# A nanobody against NADPH-dependent 7-cyano-7-deazaguanine reductase

## The starting interface

The starting design was a 119-residue nanobody that met bacterial NADPH-dependent 7-cyano-7-deazaguanine reductase with its CDR loops and part of its framework. Nothing was measured in a laboratory: every structure and outcome here was a computed prediction.

Target sequence: MSDTASFRDTLEVFENPAPTRNFTIEHHCPEFTSVCPKTGQPDYGTIVFTYVPDRVCVELKSLKMYLQKFRNEGIFYEQVTNRILDDFVAVVQPRKVTVESKWTPRGGLNSNIIVTYPDEA

Starting nanobody: QVQLVESGGGLVQAGGSLRLSCGASGTSLSSFSVGWYRQASGKQRELVASIDSKGTTDYADSVKGRFTISRDNAKNTVYLQMNSLKPEDTAVYYCKATDLRGYRGYFYWGQGTQVTVSS

Backbone model:
Amino acid sequence: MSDTASFRDTLEVFENPAPTRNFTIEHHCPEFTSVCPKTGQPDYGTIVFTYVPDRVCVELKSLKMYLQKFRNEGIFYEQVTNRILDDFVAVVQPRKVTVESKWTPRGGLNSNIIVTYPDEA
Amino acid sequence: QVQLVESGGGLVQAGGSLRLSCGASGTSLSSFSVGWYRQASGKQRELVASIDSKGTTDYADSVKGRFTISRDNAKNTVYLQMNSLKPEDTAVYYCKATDLRGYRGYFYWGQGTQVTVSS
């Protein structure tokens, strides 16, 4: 696995126009791809962000560019989904967010990974 | 290096007033958006008032007409004037400063000041 620590630097933000309202933003990102670390073959999926912004909202062009950085990354579904959550939280600092990754079927199985901030005990 | 320090909290009777201050060191607040948040015991932290670098203010419905946010750039301080206080205003009050220059978010929180409103 390569060093992906700088990937979050791709994310840009803009000011939340209604910071005293709790509203939900949902972004569906259907063109996600990464590499299976065991087989070296591409994995395809959809990343869904559902969040309530605090002071800033994520800028969509930068979100697209951020997700594209993973296209050649050898990373398990669980790893990349948690990494995307961590990067989003660090840059956007939302009141809450759920990141869901929905992966194309393999071997008769399909996988959805759901991670949420704040983490529920 | 950057620090935000809240002050002005305390115990007050219902109907009374308090003024909270959020002073900054290590940076100038003049280019920041600043918000006052509160967190009552067992509740989520909520934004109650904000002021941007241009002086534009916004308020939660629960405090409109009672709370006023203002800034004094010469003193590097943001204030929350709280009038007509009610027991439900009891909370720890925090300031958060947000710098959006260059499309990057930089965020700073104070450590909070307790406000207790007795009936």
């Amino acid at each position: 696995m390569s060093d992906t620590a700088s990937f979050r630097d791709t994310l840009e933000v803009f000011e939340n126009p209604a910071p005293t309202r709790n509203f939900t933003i949902e972004h569906h990102c259907p063109e996600f791809t990464s590499v299976c670390p065991k087989t070296g073959q591409p994995d395809y999926g959809t990343i869904v962000f559902t969040y309530v912004p605090d002071r800033v909202c994520v800028e969509l062009k930068s979100l697209k560019m951020y997700l594209q950085k993973f296209r050649n990354e050898g990373i398990f579904y669980e790893q990349v989904t948690n990494r995307i959550l961590d990067d989003f939280v660090a840059v956007v600092q939302p009141r809450k967010v759920t990141v869901e990754s929905k992966w194309t079927p393999r071997g008769g199985l399909n996988s959805n990974i759901i991670v949420t901030y704040p983490d529920e005990a | 290096q950057v620090q935000l320090v809240e002050s002005g909290g305390g115990l007050v009777q219902a109907g009374g007033s308090l003024r909270l201050s959020c002073g900054a060191s290590g940076t100038s607040l003049s280019s920041f958006s600043v918000g006052w948040y509160r967190q009552a015991s067992g509740k989520q932290r909520e934004l109650v008032a904000s002021i941007d670098s241009k002086g534009t203010t916004d308020y939660a419905d629960s405090v409109k007409g009672r709370f006023t946010i203002s800034r004094d750039n010469a003193k590097n301080t943001v204030y929350l004037q709280m009038n007509s206080l009610k027991p439900e205003d009891t909370a720890v009050y925090y300031c958060k400063a947000t710098d959006l220059r260059g499309y990057r978010g930089y965020f700073y929180w104070g450590q909070g000041t307790q406000v207790t409103v007795s009936s």

Numbering runs sequentially along each chain, not by an antibody scheme. In CDR3, Y103 lay against target E12 and paired backbones with V13, L100 touched E15 and V56, and F107 rested on V56 and Q93. Nanobody K96 formed a salt bridge with target D54 and, like T98, leaned on R55.

Framework Y37 hydrogen-bonded to target D54, while L47 covered P19 and T20. Nanobody D58 hydrogen-bonded to target T20, and S33 to E15, with CDR2 residue D52 close by. Each step was compared with the parent sequence, the best design up to that point.

## Across the CDR loops

Step 1, F32M in CDR1, ranked better and became the parent sequence. Neither phenylalanine nor methionine kept a steady contact with the target, so the contacts did not explain the gain. The more flexible side chain may have helped the loop settle.

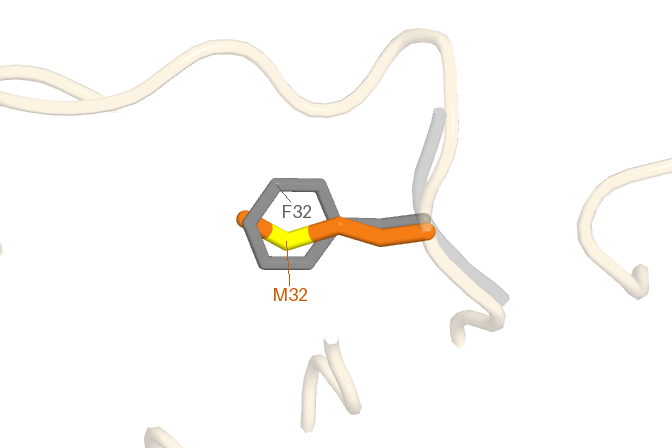
F32M is shown with no target residue near enough to draw; in the close-ups, old side chains are gray, new ones orange and target residues blue. The close-ups each come from a single predicted structure, whose polar contacts are dashed; the text follows the consensus of the predictions, so the two can differ.

In step 2, Y103I was predicted to destabilize the complex severely and was discarded. The tyrosine had lain along target E12 while its backbone bonded to V13, but the variant could not be placed reliably. Isoleucine branches next to the backbone, which may have disfavored the loop shape needed for that pairing.

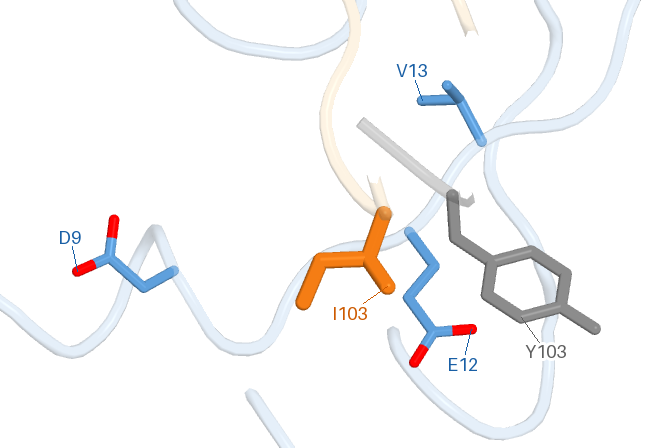
Y103I is shown with target D9, E12 and V13.

Step 3 combined D58N and F107Y and ranked far worse, leaving the parent sequence unchanged. Nanobody D58 had bonded to target T20, and F107 had covered V56 and Q93. No dependable binding arrangement emerged afterward. Either the lost charge or a new hydroxyl beside a nonpolar patch could have been responsible.

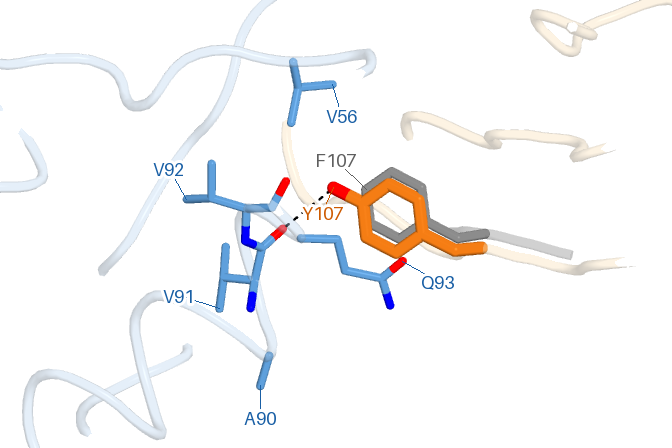
F107Y is shown with target V56, A90, V91, V92 and Q93.

D52A, in step 4, was predicted to stabilize the complex and joined the parent sequence. The CDR2 aspartate had held its negative charge close to target E15, whereas alanine only grazed it. Neighboring S53 now hydrogen-bonded to E15 through both backbone and side chain. Removing the repulsion probably let the loop engage the glutamate.

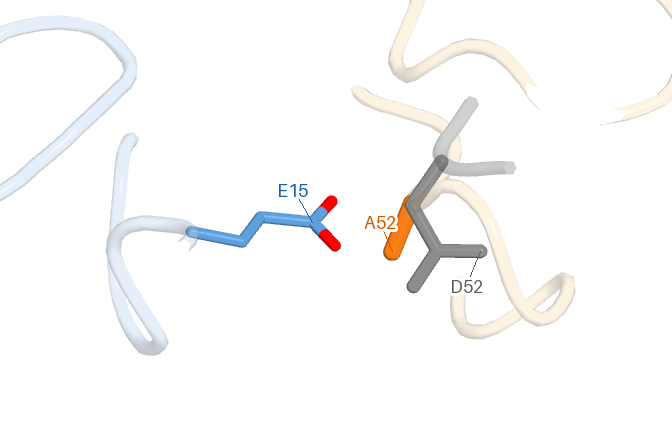
D52A is shown with target E15.

## The CDR3 face

Step 5, Y106T, ranked worse and was not kept. Neither residue touched the target steadily, yet contacts shifted elsewhere. Nanobody L100 gained packing on target V56, while S50 lost a hydrogen bond to R55 and the S53 backbone let go of E15. The aromatic ring may have supported the nanobody's own binding surface.

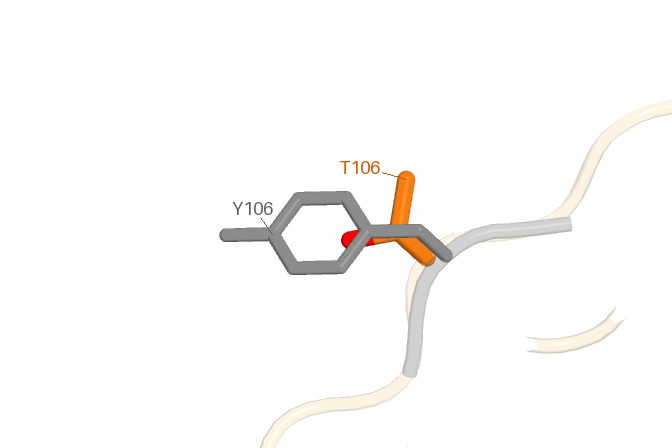
Y106T is shown with no target residue near enough to draw.

Y103R was predicted to be tolerated in step 6, ranking about level with the parent sequence, which stayed in place. Arginine preserved the packing on target E12 and the backbone pairing with V13. It added a salt bridge to E12, and nanobody L100 reached V56. The charge pair brought no net benefit, perhaps because water competed for it.

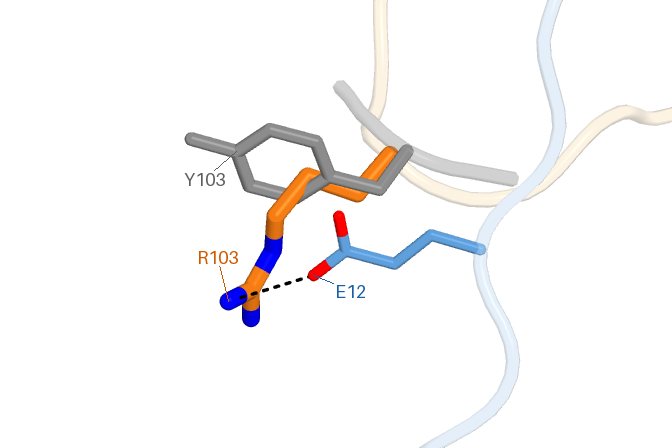
Y103R is shown with target E12.

Step 7 paired L100Y with F107S, a combination predicted to be highly damaging and therefore dropped. The leucine had touched target E15 and the phenylalanine V56 and Q93, but the variant's position was too uncertain to assign contacts. Added bulk at 100 or lost nonpolar surface at 107 could each have mattered.

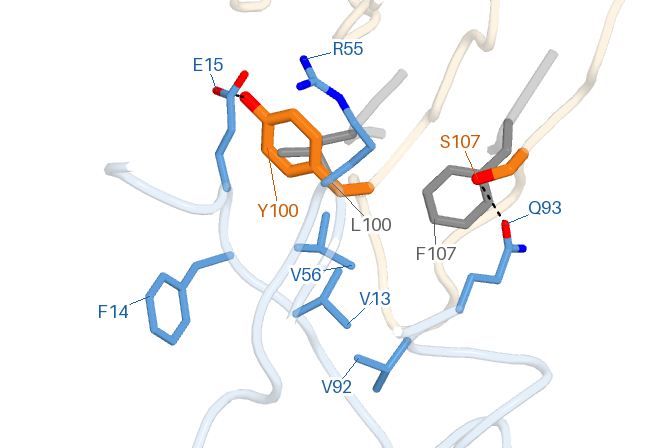
L100Y and F107S are shown with target V13, F14, E15, R55, V56, V92 and Q93.

## Around target R55 and V56

With G35P in step 8, the design ranked far worse and was set aside. The CDR1 glycine had just brushed target R55, and the proline variant found no convincing placement. Proline restricts the backbone and lacks an amide hydrogen, so it may have distorted the strand beneath the interface.

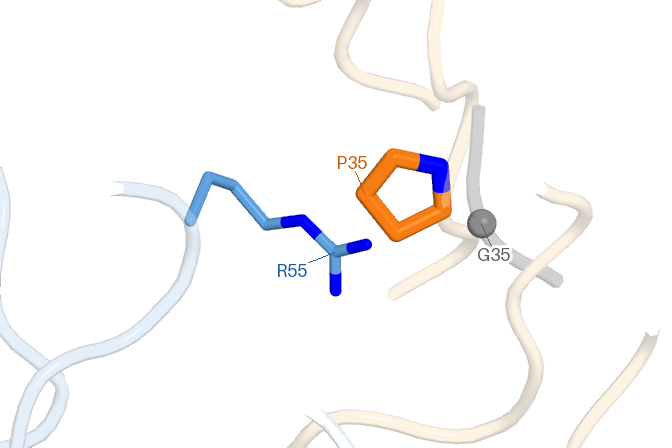
G35P is shown with target R55.

In step 9, S50D and Y59H together were predicted to destabilize the complex, and neither was retained. At nanobody position 50, a hydrogen bond to target R55 became a salt bridge. However, H59 scarcely reached T20, to which the Y59 backbone had bonded, and S53 lost its bonds to E15. These losses may have outweighed the new charge pair, though the substitutions were not tested separately.

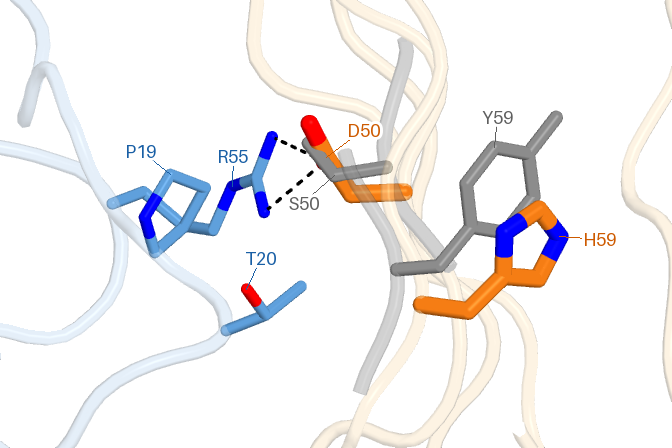
S50D and Y59H are shown with target P19, T20 and R55.

Step 10, F107D, was predicted to be severely damaging and was rejected. The ring had rested on target V56 and Q93, and without it no reliable complex was modelled. A small charged group was probably ill suited to covering valine. This isolated substitution also made position 107 a plausible contributor in steps 3 and 7.

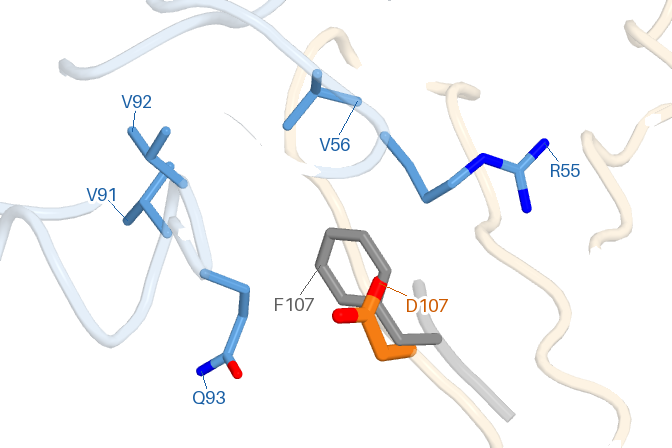
F107D is shown with target R55, V56, V91, V92 and Q93.

S33D ranked far worse in step 11, so the parent sequence stood. By then the CDR1 serine was hydrogen-bonding to target R55, and the aspartate variant could not be positioned with confidence. Although aspartate can pair with arginine, target E15 was also nearby, so it may have recreated the kind of repulsion that D52A had relieved.

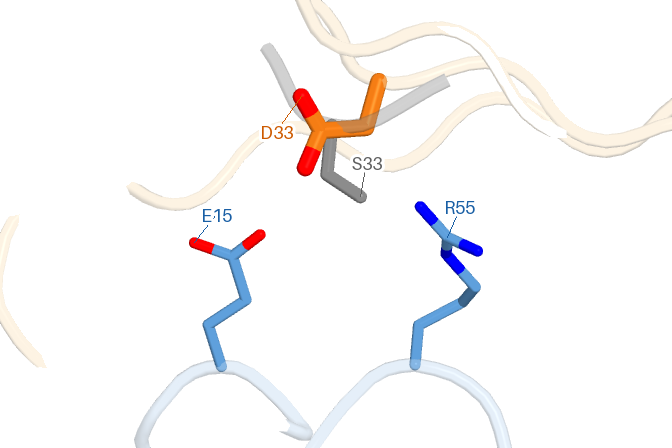
S33D is shown with target E15 and R55.

## CDR3 and the target's N-terminal segment

Step 12 introduced Y103G and R104K, which were predicted to be advantageous and entered the parent sequence together. Glycine gave up the packing on target E12 but kept the backbone pairing with V13. At 104, arginine's salt bridge to target D9 gave way to lysine hydrogen bonds with the backbone of D9 and L11. The loop may have fitted the target's main chain more closely, but neither substitution could be credited alone.

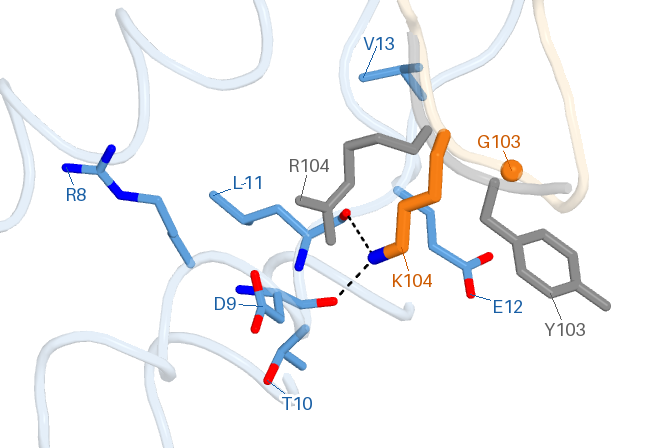
Y103G and R104K are shown with target R8, D9, T10, L11, E12 and V13.

T98L with Y106T, in step 13, ranked far worse and was not carried forward. Leucine extended the threonine's contact with target R55 to include V56, while position 106 still made no steady contact. Nanobody Y37 gained packing on R55, but S50 lost its bond to it. Extra bulk may have displaced the arginine, although Y106T had already been unfavorable on its own.

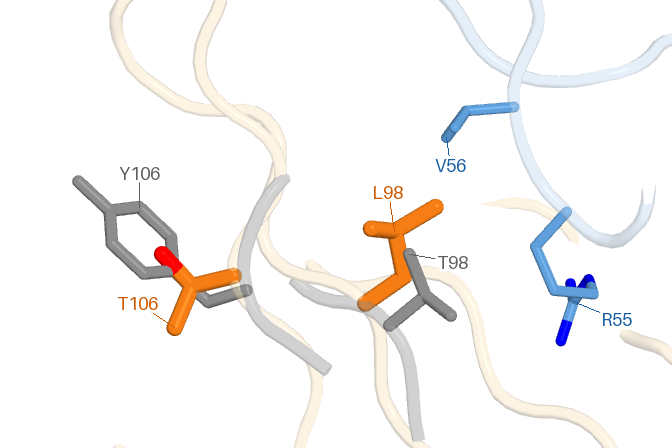
T98L and Y106T are shown with target R55 and V56.

In step 14, G103Y and Y106T were predicted to destabilize the complex strongly, and both were discarded. The restored tyrosine lay against target E12 again and kept the V13 pairing, while T106 remained without a steady partner. Nanobody S50 lost its bond to target R55, as it had in every variant containing Y106T. The cost of restoring Y103 could not be separated from that of removing Y106.

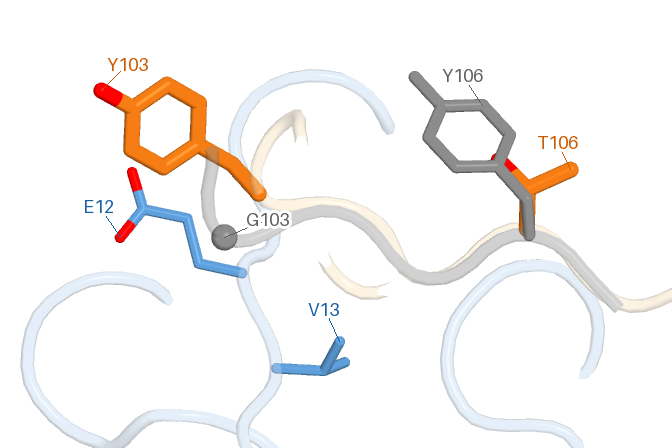
G103Y and Y106T are shown with target E12 and V13.

## The contacts with target T20 and R55

Step 15, D58I, was predicted to be very damaging and was not adopted. Isoleucine packed against target P19 and T20 but could not reproduce the aspartate's hydrogen bond to T20. A bond gained between nanobody S33 and target R55 did not compensate. The threonine hydroxyl seemed to favor a hydrogen-bond acceptor over more nonpolar contact.

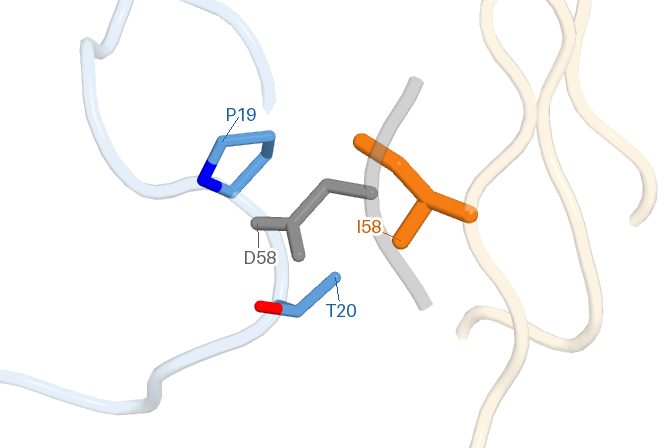
D58I is shown with target P19 and T20.

T98Y, in step 16, ranked far worse and left the parent sequence as it was. Where threonine had simply touched target R55, tyrosine bonded to D54 and the R55 backbone and lay against R55 and V56. Meanwhile, nanobody S50 and K96 lost their contacts with R55. As with leucine, the larger side chain may have gained contacts by disturbing those of its neighbors.

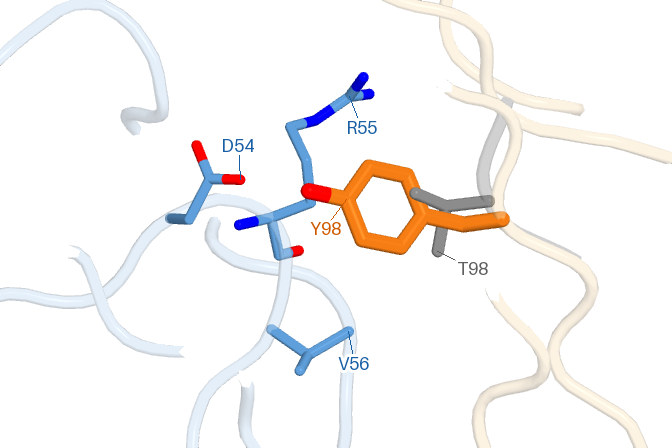
T98Y is shown with target D54, R55 and V56.

## The resulting complex

The best design came from step 12 and carried F32M, D52A, Y103G and R104K. It ranked far better than the start, and its predicted interface was moderately confident.

Resulting nanobody: QVQLVESGGGLVQAGGSLRLSCGASGTSLSSMSVGWYRQASGKQRELVASIASKGTTDYADSVKGRFTISRDNAKNTVYLQMNSLKPEDTAVYYCKATDLRGGKGYFYWGQGTQVTVSS

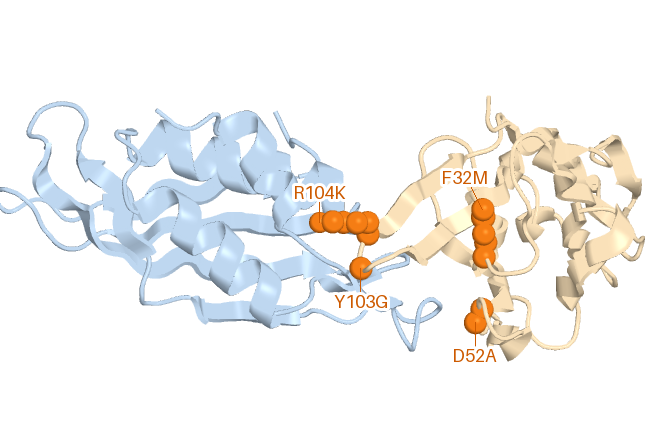
The whole complex is shown with the target pale blue, the nanobody pale orange and the side chains that differ from the start as orange spheres.

## What the target asked of a binder

The predictions favored a close fit around target D54 and R55, supplied by nanobody Y37, a positive K96, a small polar S50 and a compact T98. Target V56 and Q93 were best served by the nonpolar ring of F107, and T20 by the carboxylate of D58, with L47 alongside. Near target E15, they favored an uncharged residue at 52 and a hydrogen-bond donor at 53, with L100 packing against the glutamate.

Along target D9 to V13, the preferred design relied on main-chain recognition by G103 together with K104. Away from direct contact, methionine was favored at 32 and tyrosine at 106.

The predictions argued against acidic residues at 33, 52 and 107, proline at 35, isoleucine at 58 or 103, and added bulk at 98. New salt bridges and extra packing were not enough in themselves, especially when the existing contacts with target E15, T20 or R55 were lost.